# Minibinder design review: the FtsK domain of Helicobacter pylori DNA translocase FtsK

Target sequence: GNPFITDLKKLPHLLIAGTTGSGKSVGVNAMILSLLYKNPPDQLKLVMIDPKMVEFSIYADIPHLLTPIITDPKKAIGALQSVAKEMERRYSLMSEYKVKTIDSYNEQAQSNGVEAFPYLIVVIDELADLMMTGGKEAEFPIARIAQMGRASGLHLIVATQRPSVDVVTGLIKTNLPSRVSFRVGTKIDSK

Starting binder sequence: SKRREIREYYLGRMEEVFEEMFETLEELEENGEFSEKTAEKVFKKFVKKITKLFLQYLEDRANL

Backbone model:
């Protein structure tokens, strides 16, 4: 088989919207599995947000998880804020060592006496749950990570079954330009 | 290096399990049996195998 393969440094922030649960579910899981089989846990870390614990429970024991799967939307907003702070920390260190990308930072890590950064991906099963609970408190860290995180190795996989304007706001659309729709019975294709 | 060799060994094992998963999904599609539920069963099986391999990978790394 030829699984969907995404180089982590080229992985765009993704907004996944589906009209059916099965198309979204299969697509999100295929994308996660494509990332997992290529990336050991010392090179890839995940924060998974699944308020209903129906989509990501199969991943509960993988060693890539930074924290247990987050189901409480308020804890999820706090985690997003922490990820945005990690982004800022990484850019500060990258500036100190005069590199512009995480790949350059990691190539020089040993000679600079520092540890390499793992790629960090936040996976959100249903954006609507966060936006309805947190509003701007959820929207701003998502937009900030999407806007600024790529060079520092921070990425988003964001899914929703409700792509209304209250959920997929103009700010989110502007900062998550890559969008993928899934159909049952097809492999993941991305633009 | 020994770290690179361990990583390459386990990534090769992961590739084999991933190919098995895709073959199973393709068989389900060809037989008209592909659905969210059947795909989820395949994904669960694959995740269990990958979890075991990555935990073994971490153990081998720790013993260098």
């Amino acid at each position: 088989g030829n699984p969907f393969i995404t180089d982590l440094k080229k992985l765009p922030h993704l907004l996944i919207a589906g009209t059916t649960g099965s198309g979204k579910s299969v697509g999100v899981n295929a994308m996660i599995l494509s990332l997992l089989y290529k990336n050991p846990p010392d090179q890839l870390k995940l924060v998974m947000i699944d308020p209903k614990m129906v989509e990501f429970s199969i991943y509960a024991d993988i060693p890539h998880l930074l924290t247990p799967i987050i189901t409480d939307p308020k804890k999820a907003i706090g985690a997003l804020q922490s990820v945005a702070k990690e982004m800022e920390r990484r850019y500060s260190l990258m500036s100190e060592y005069k590199v512009k990308t995480i790949d350059s930072y990691n190539e020089q890590a040993q000679s600079n006496g520092v540890e390499a950064f793992p790629y960090l991906i936040v996976v959100i099963d249903e954006l609507a749950d966060l936006m309805m609970t947190g509003g701007k408190e959820a929207e701003f860290p998502i937009a900030r990570i999407a806007q600024m995180g790529r060079a520092s190795g921070l990425h988003l996989i964001v899914a929703t079954q409700r792509p209304s304007v209250d959920v997929v706001t103009g700010l989110i659309k502007t900062n998550l330009p890559s969008r993928v729709s899934f159909r049952v019975g097809t492999k993941i294709d991305s633009k | 290096s020994k770290r690179r060799e361990i990583r390459e060994y386990y990534l090769g094992r992961m590739e084999e399990v991933f190919e098995e998963m895709f073959e199973t999904l393709e068989e389900l599609e060809e037989n008209g049996e592909f659905s969210e539920k059947t795909a989820e069963k395949v994904f669960k099986k694959f995740v269990k195998k990958i979890t075991k391999l990555f935990l073994q990978y971490l153990e081998d790394r720790a013993n260098l």

All structures and binding effects here are model predictions, and experiments might show something different.

## 1. p.Phe22Met and p.Arg61Leu

The verdict on the p.Phe22Met, p.Arg61Leu mutant: it is predicted to bind about as well as the starting binder, which remains the working design. In helix 1, Met22 gives up the contact Phe22 makes with target Pro3. In helix 2, Leu61 cannot keep the arginine's salt bridge to target Asp42. Binder Phe18 also loses target Leu33, so none of these contacts appears essential.

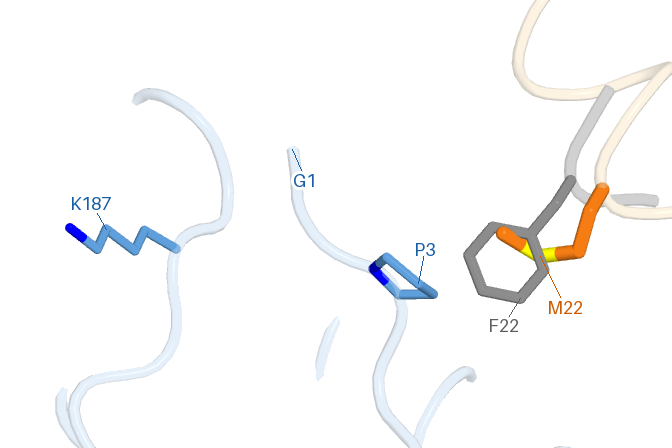
The p.Phe22Met site, with the old side chain in gray, the new one in orange, and target Gly1, Pro3 and Lys187 in blue. These views use one predicted model apiece and draw its polar contacts as dashes; some don't hold up in repeat predictions, and the text doesn't count them.

## 2. p.Phe18Tyr and p.Phe22Glu

In the modelled complex, the p.Phe18Tyr, p.Phe22Glu mutant binds far less favorably than the working design. Beforehand, Phe18 rests against target Leu33, Ser34 and Tyr37, and Phe22 against target Pro3. Both edits make helix 1 more polar, but the mutant cannot be placed reliably, so its contacts offer no explanation. The pair is set aside.

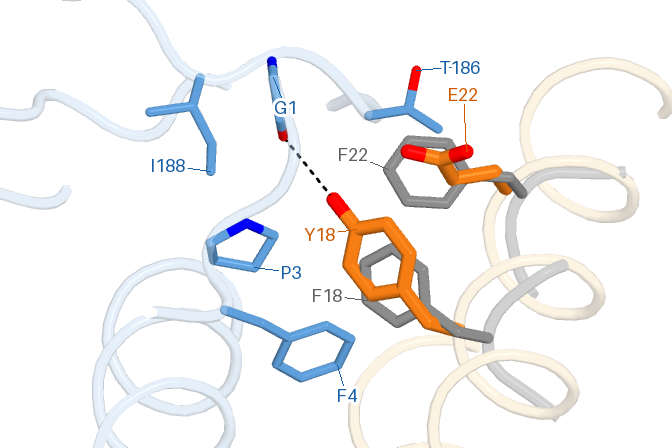
The p.Phe18Tyr and p.Phe22Glu sites near target Gly1, Pro3, Phe4, Thr186 and Ile188, with the old binder overlaid on the new pose.

## 3. p.Glu36Ser and p.Tyr57Arg

Predicted engagement of the target by the p.Glu36Ser, p.Tyr57Arg mutant is essentially unchanged. Early in helix 2, Glu36 meets target Ser22 and Ser25, whereas the shorter serine only grazes Gly23 and Val26. Near the other end, Arg57 keeps target Pro40 but loses the tyrosine's contact with Pro41 and hydrogen bond to Asp42. The binder shifts, and new helix 1 contacts with target Leu8, Lys9 and Tyr37 may offset the losses. Neither edit is kept.

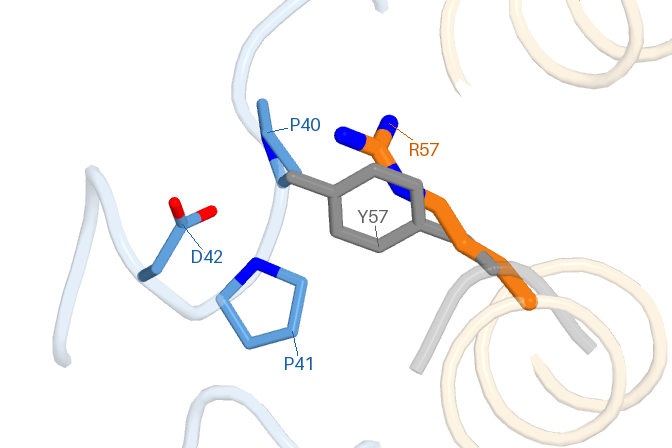
The p.Tyr57Arg site beside target Pro40, Pro41 and Asp42.

## 4. p.Glu40Leu and p.Arg61His

Computed affinity following p.Glu40Leu and p.Arg61His, both in helix 2, turns out much lower. Originally Glu40 just brushes target Ser25 and Arg61 pairs with target Asp42; the mutant has no dependable binding geometry. Mutant 1 tolerates losing that salt bridge, which suggests trouble with Leu40 or with histidine itself, though neither is tested alone. The working design stands.

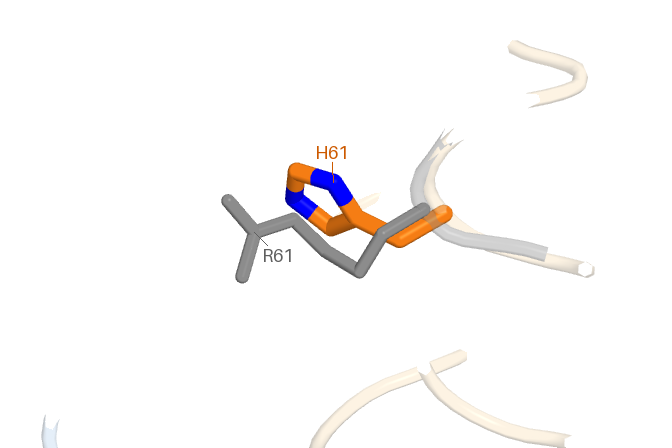
The p.Arg61His site, with the old binder overlaid on the new pose and no target residue near enough to draw.

## 5. p.Val47Ile and p.Thr51His

With p.Val47Ile and p.Thr51His, engagement is expected to fade sharply. Midway along helix 2, Val47 sits against target Ile58 and Tyr59, and Thr51 against target Asp61. Both replacements are larger and may crowd a close fit, but the mutant's placement is too uncertain to show this. Both are dropped.

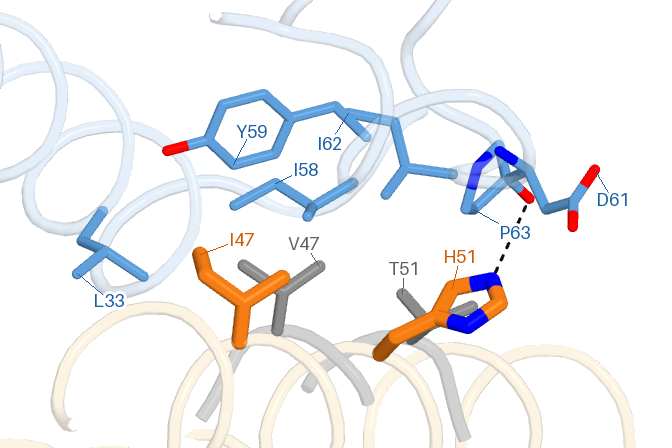
The p.Val47Ile and p.Thr51His sites with target Leu33, Ile58, Tyr59, Asp61, Ile62 and Pro63.

## 6. p.Glu19Lys and p.Glu29Val

For the p.Glu19Lys, p.Glu29Val mutant, predicted affinity stays roughly level with the working design. Binder position 19 has no lasting target contact with either charge, and Val29 loses only a glancing approach to target Gly185, consistent with both helix 1 sites being peripheral. Binder Glu36 trades target Ser22 for Gly21 and a hydrogen bond to the Gly23 backbone, without evident benefit. Neither edit is retained.

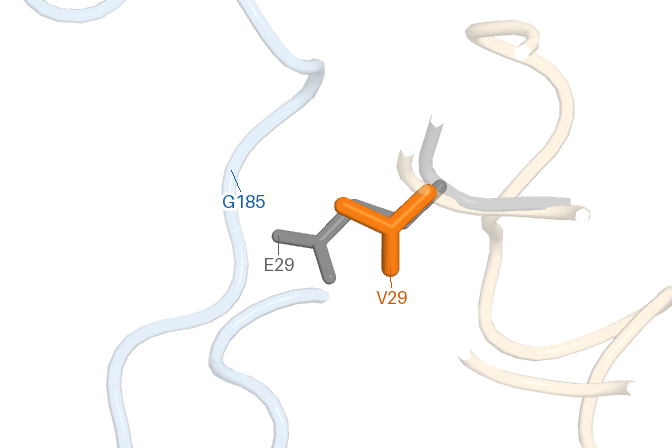
The p.Glu29Val site near target Gly185.

## 7. p.Glu29Leu and p.Phe46Ile

The result for the p.Glu29Leu, p.Phe46Ile mutant: it is predicted to bind better, and it becomes the working design. Glu29 skims target Gly185 and Phe46, in helix 2, touches target Leu33, yet neither replacement holds a target contact. Binder Met21 also loses Leu33, and binder Glu36 rearranges as in mutant 6. The contacts do not explain the gain; better helix stability or packing within the binder is one possibility.

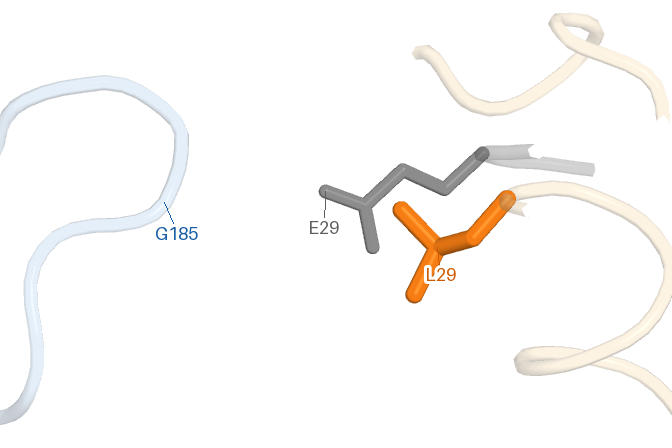
The p.Glu29Leu site near target Gly185.

## 8. p.Arg7Tyr and p.Phe22Leu

In the modelled complex, the p.Arg7Tyr, p.Phe22Leu mutant binds about as favorably as the working design. Early in helix 1, Tyr7 still covers target Pro40 but lacks the arginine's hydrogen bond to Gln43. Leu22 loses the phenylalanine's contact, now with target Phe4, and scarcely reaches Lys187. Gains by binder Phe18 and Met21 may balance these losses and others at binder Leu11 and Glu36. Neither edit goes forward.

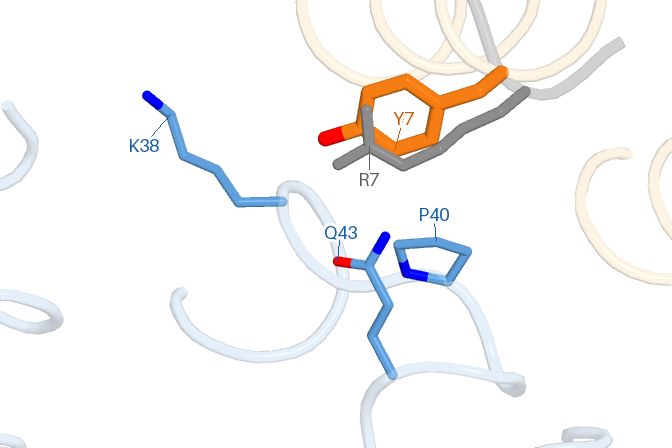
The p.Arg7Tyr site with target Lys38, Pro40 and Gln43.

## 9. p.Phe34Ile and p.Thr51Lys

Predicted engagement by the p.Phe34Ile, p.Thr51Lys mutant wanes severely. In the working design, loop residue Phe34 lightly touches target Val26, and Thr51 fits against target Asp61 and Ile62. Lysine might seem a natural partner for that aspartate, but no convincing complex emerges. Its length may be a poor fit, or the loop may need its aromatic ring. Both edits are discarded.

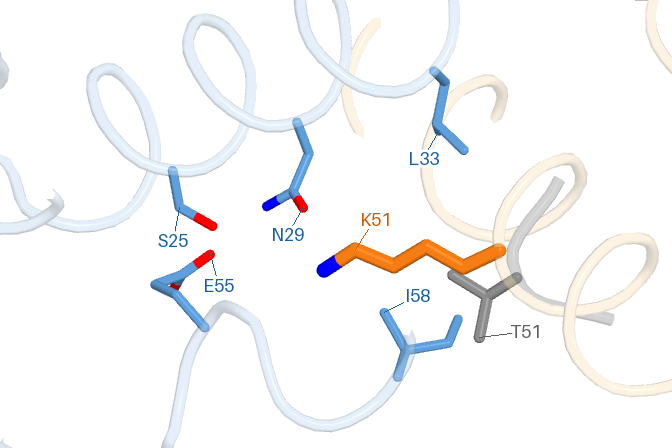
The p.Thr51Lys site near target Ser25, Asn29, Leu33, Glu55 and Ile58, with the old binder overlaid on the new pose.

## 10. p.Phe43Tyr and p.Thr51Arg

Computed affinity following p.Phe43Tyr and p.Thr51Arg turns out lower. In helix 2, Tyr43 keeps the ring's contacts with target Val26, Asn29 and Leu33 and adds a hydrogen bond to the Val26 backbone. Arg51 bonds to the backbone of target Asp61 but loses Ile62, while binder Glu36 loses its bond to target Gly23. The new bonds may not repay the cost of stripping water from these polar groups. The working design is unchanged.

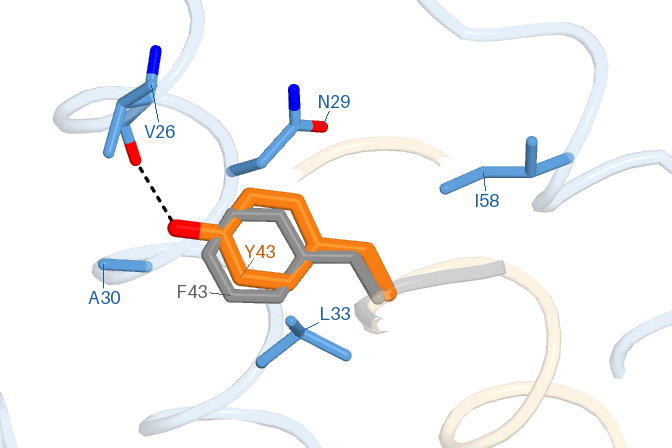
The p.Phe43Tyr site among target Val26, Asn29, Ala30, Leu33 and Ile58.

## 11. p.Phe22Glu and p.Glu40Arg

With p.Phe22Glu and p.Glu40Arg, engagement is expected to intensify, and both edits enter the working design. Glu40 has no stable partner, whereas Arg40 lies along target Glu55 and hydrogen-bonds to Ser57 and the backbones of Val54 and Glu55. A long, positive hydrogen-bond donor suits this acidic loop. Glu22 gives up target Phe4 and only grazes Lys187, so Arg40 is the more plausible contributor, although the pairing leaves that unproven.

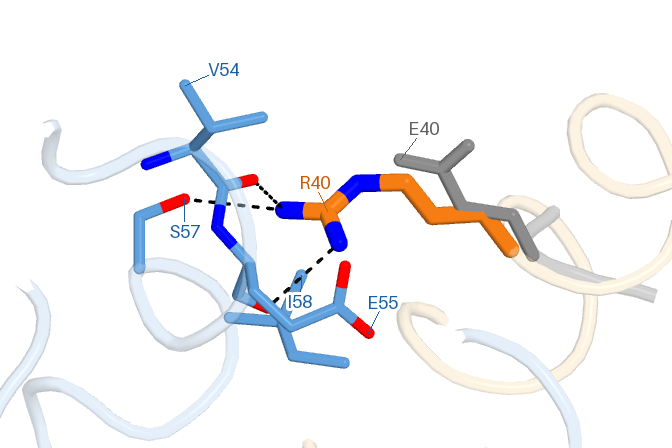
The p.Glu40Arg site with target Val54, Glu55, Ser57 and Ile58.

## 12. p.Phe43Tyr and p.Ile50Val

For the p.Phe43Tyr, p.Ile50Val mutant, predicted affinity falls far below that of the working design. Before editing, Phe43 nestles against target Val26, Asn29 and Leu33, while Ile50, two turns along, hardly reaches target Leu33 and Tyr37. Afterwards the binding mode is unresolved. A hydroxyl in a largely nonpolar site may hurt, consistent with mutant 10, and the smaller valine could loosen packing. Neither edit is kept.

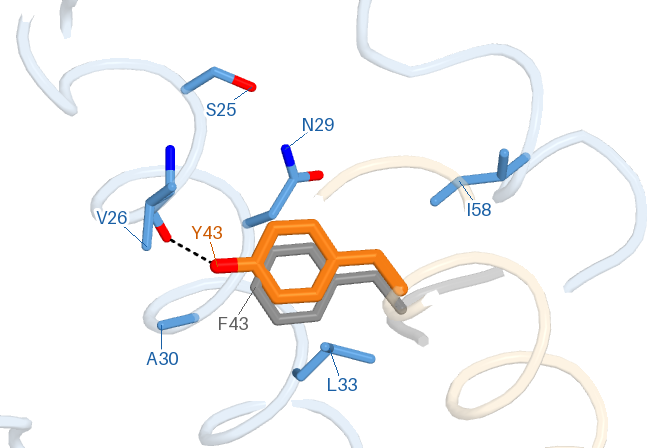
The p.Phe43Tyr site with target Ser25, Val26, Asn29, Ala30, Leu33 and Ile58.

## 13. p.Phe18Tyr

The verdict on p.Phe18Tyr alone: the mutant is predicted to bind better, and the edit is carried forward. Both rings contact target Leu33, Ser34 and Tyr37, so the contacts leave the improvement unexplained. The working design now contains both edits of mutant 2, which fares very poorly. Their effect evidently depends on the rest of the binder, which now has Leu29, Arg40 and Ile46.

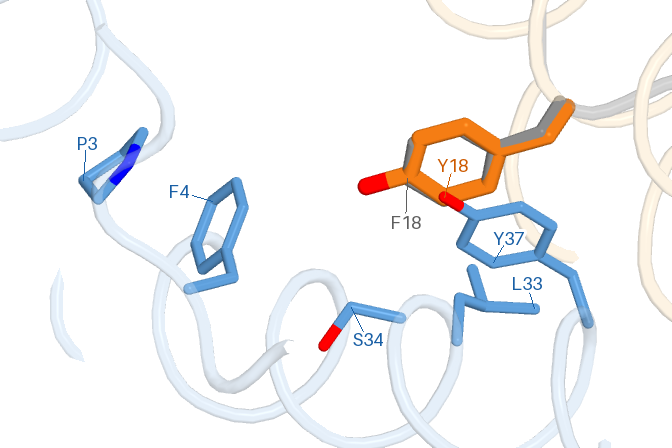
The p.Phe18Tyr site with target Pro3, Phe4, Leu33, Ser34 and Tyr37.

## 14. p.Phe34Ile and p.Ile50Trp

With p.Phe34Ile and p.Ile50Trp, engagement is expected to weaken greatly. In the working design, Phe34 leans on target Val26, and Ile50 sits just at the edge of target Leu33 and Tyr37. The mutant yields no trustworthy placement. Tryptophan may be too bulky, but the loop edit, shared with mutant 9, is also suspect. Both are rejected.

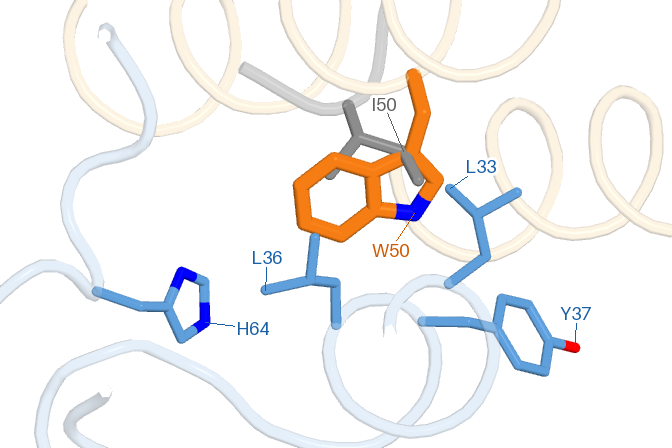
The p.Ile50Trp site with target Leu33, Leu36, Tyr37 and His64.

## The best design and what the target wants

Mutant 13 is the best overall and is predicted to bind far better than the starting binder. It carries p.Phe18Tyr, p.Phe22Glu, p.Glu29Leu, p.Glu40Arg and p.Phe46Ile.

Final sequence: SKRREIREYYLGRMEEVYEEMEETLEELLENGEFSEKTARKVFKKIVKKITKLFLQYLEDRANL

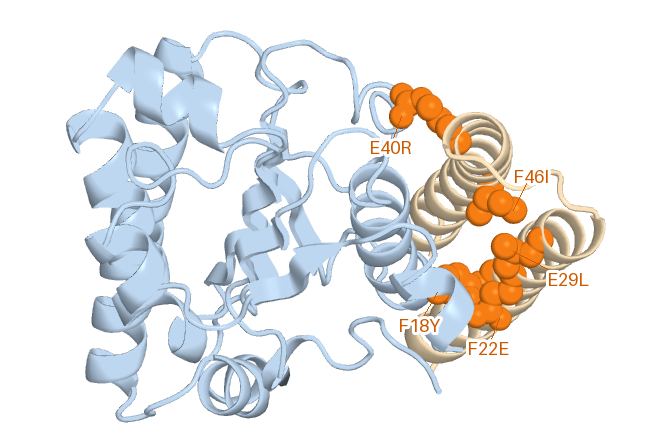
The whole final complex, with the target in pale blue, the binder in pale orange, and side chains that differ from the start as orange spheres.

The predictions favor a largely nonpolar binder face over the target helix that bears Val26, Leu33 and Tyr37. Binder Met14, Tyr18, Met21, Phe34, Phe43 and Val47 supply it, with Val47 also reaching target Ile58 and Tyr59. Binder Leu11, Phe54, Leu55, Tyr57 and Leu58 add aliphatic and aromatic cover for target Pro40, Pro41 and Pro63, though most of these positions are untested.

In the final background, tyrosine is preferred to phenylalanine at binder position 18, the only gain traced to a single edit. The predictions also favor Arg40 donating hydrogen bonds to the target's Val54 to Ser57 loop, introduced with Glu22, and the pair Leu29 and Ile46. Binder positions 7, 19, 36, 57 and 61 each tolerate at least one substitution.

They argue for keeping phenylalanine at binder positions 34 and 43, valine at 47, isoleucine at 50 and a compact threonine at 51. The choices to avoid are Ile34, Leu40 with His61, a hydroxyl on the ring at 43, resizing 50, and histidine, lysine or arginine at 51. Each of these warnings rests on paired edits, and the history of Tyr18 with Glu22 shows that a predicted penalty can disappear in another background.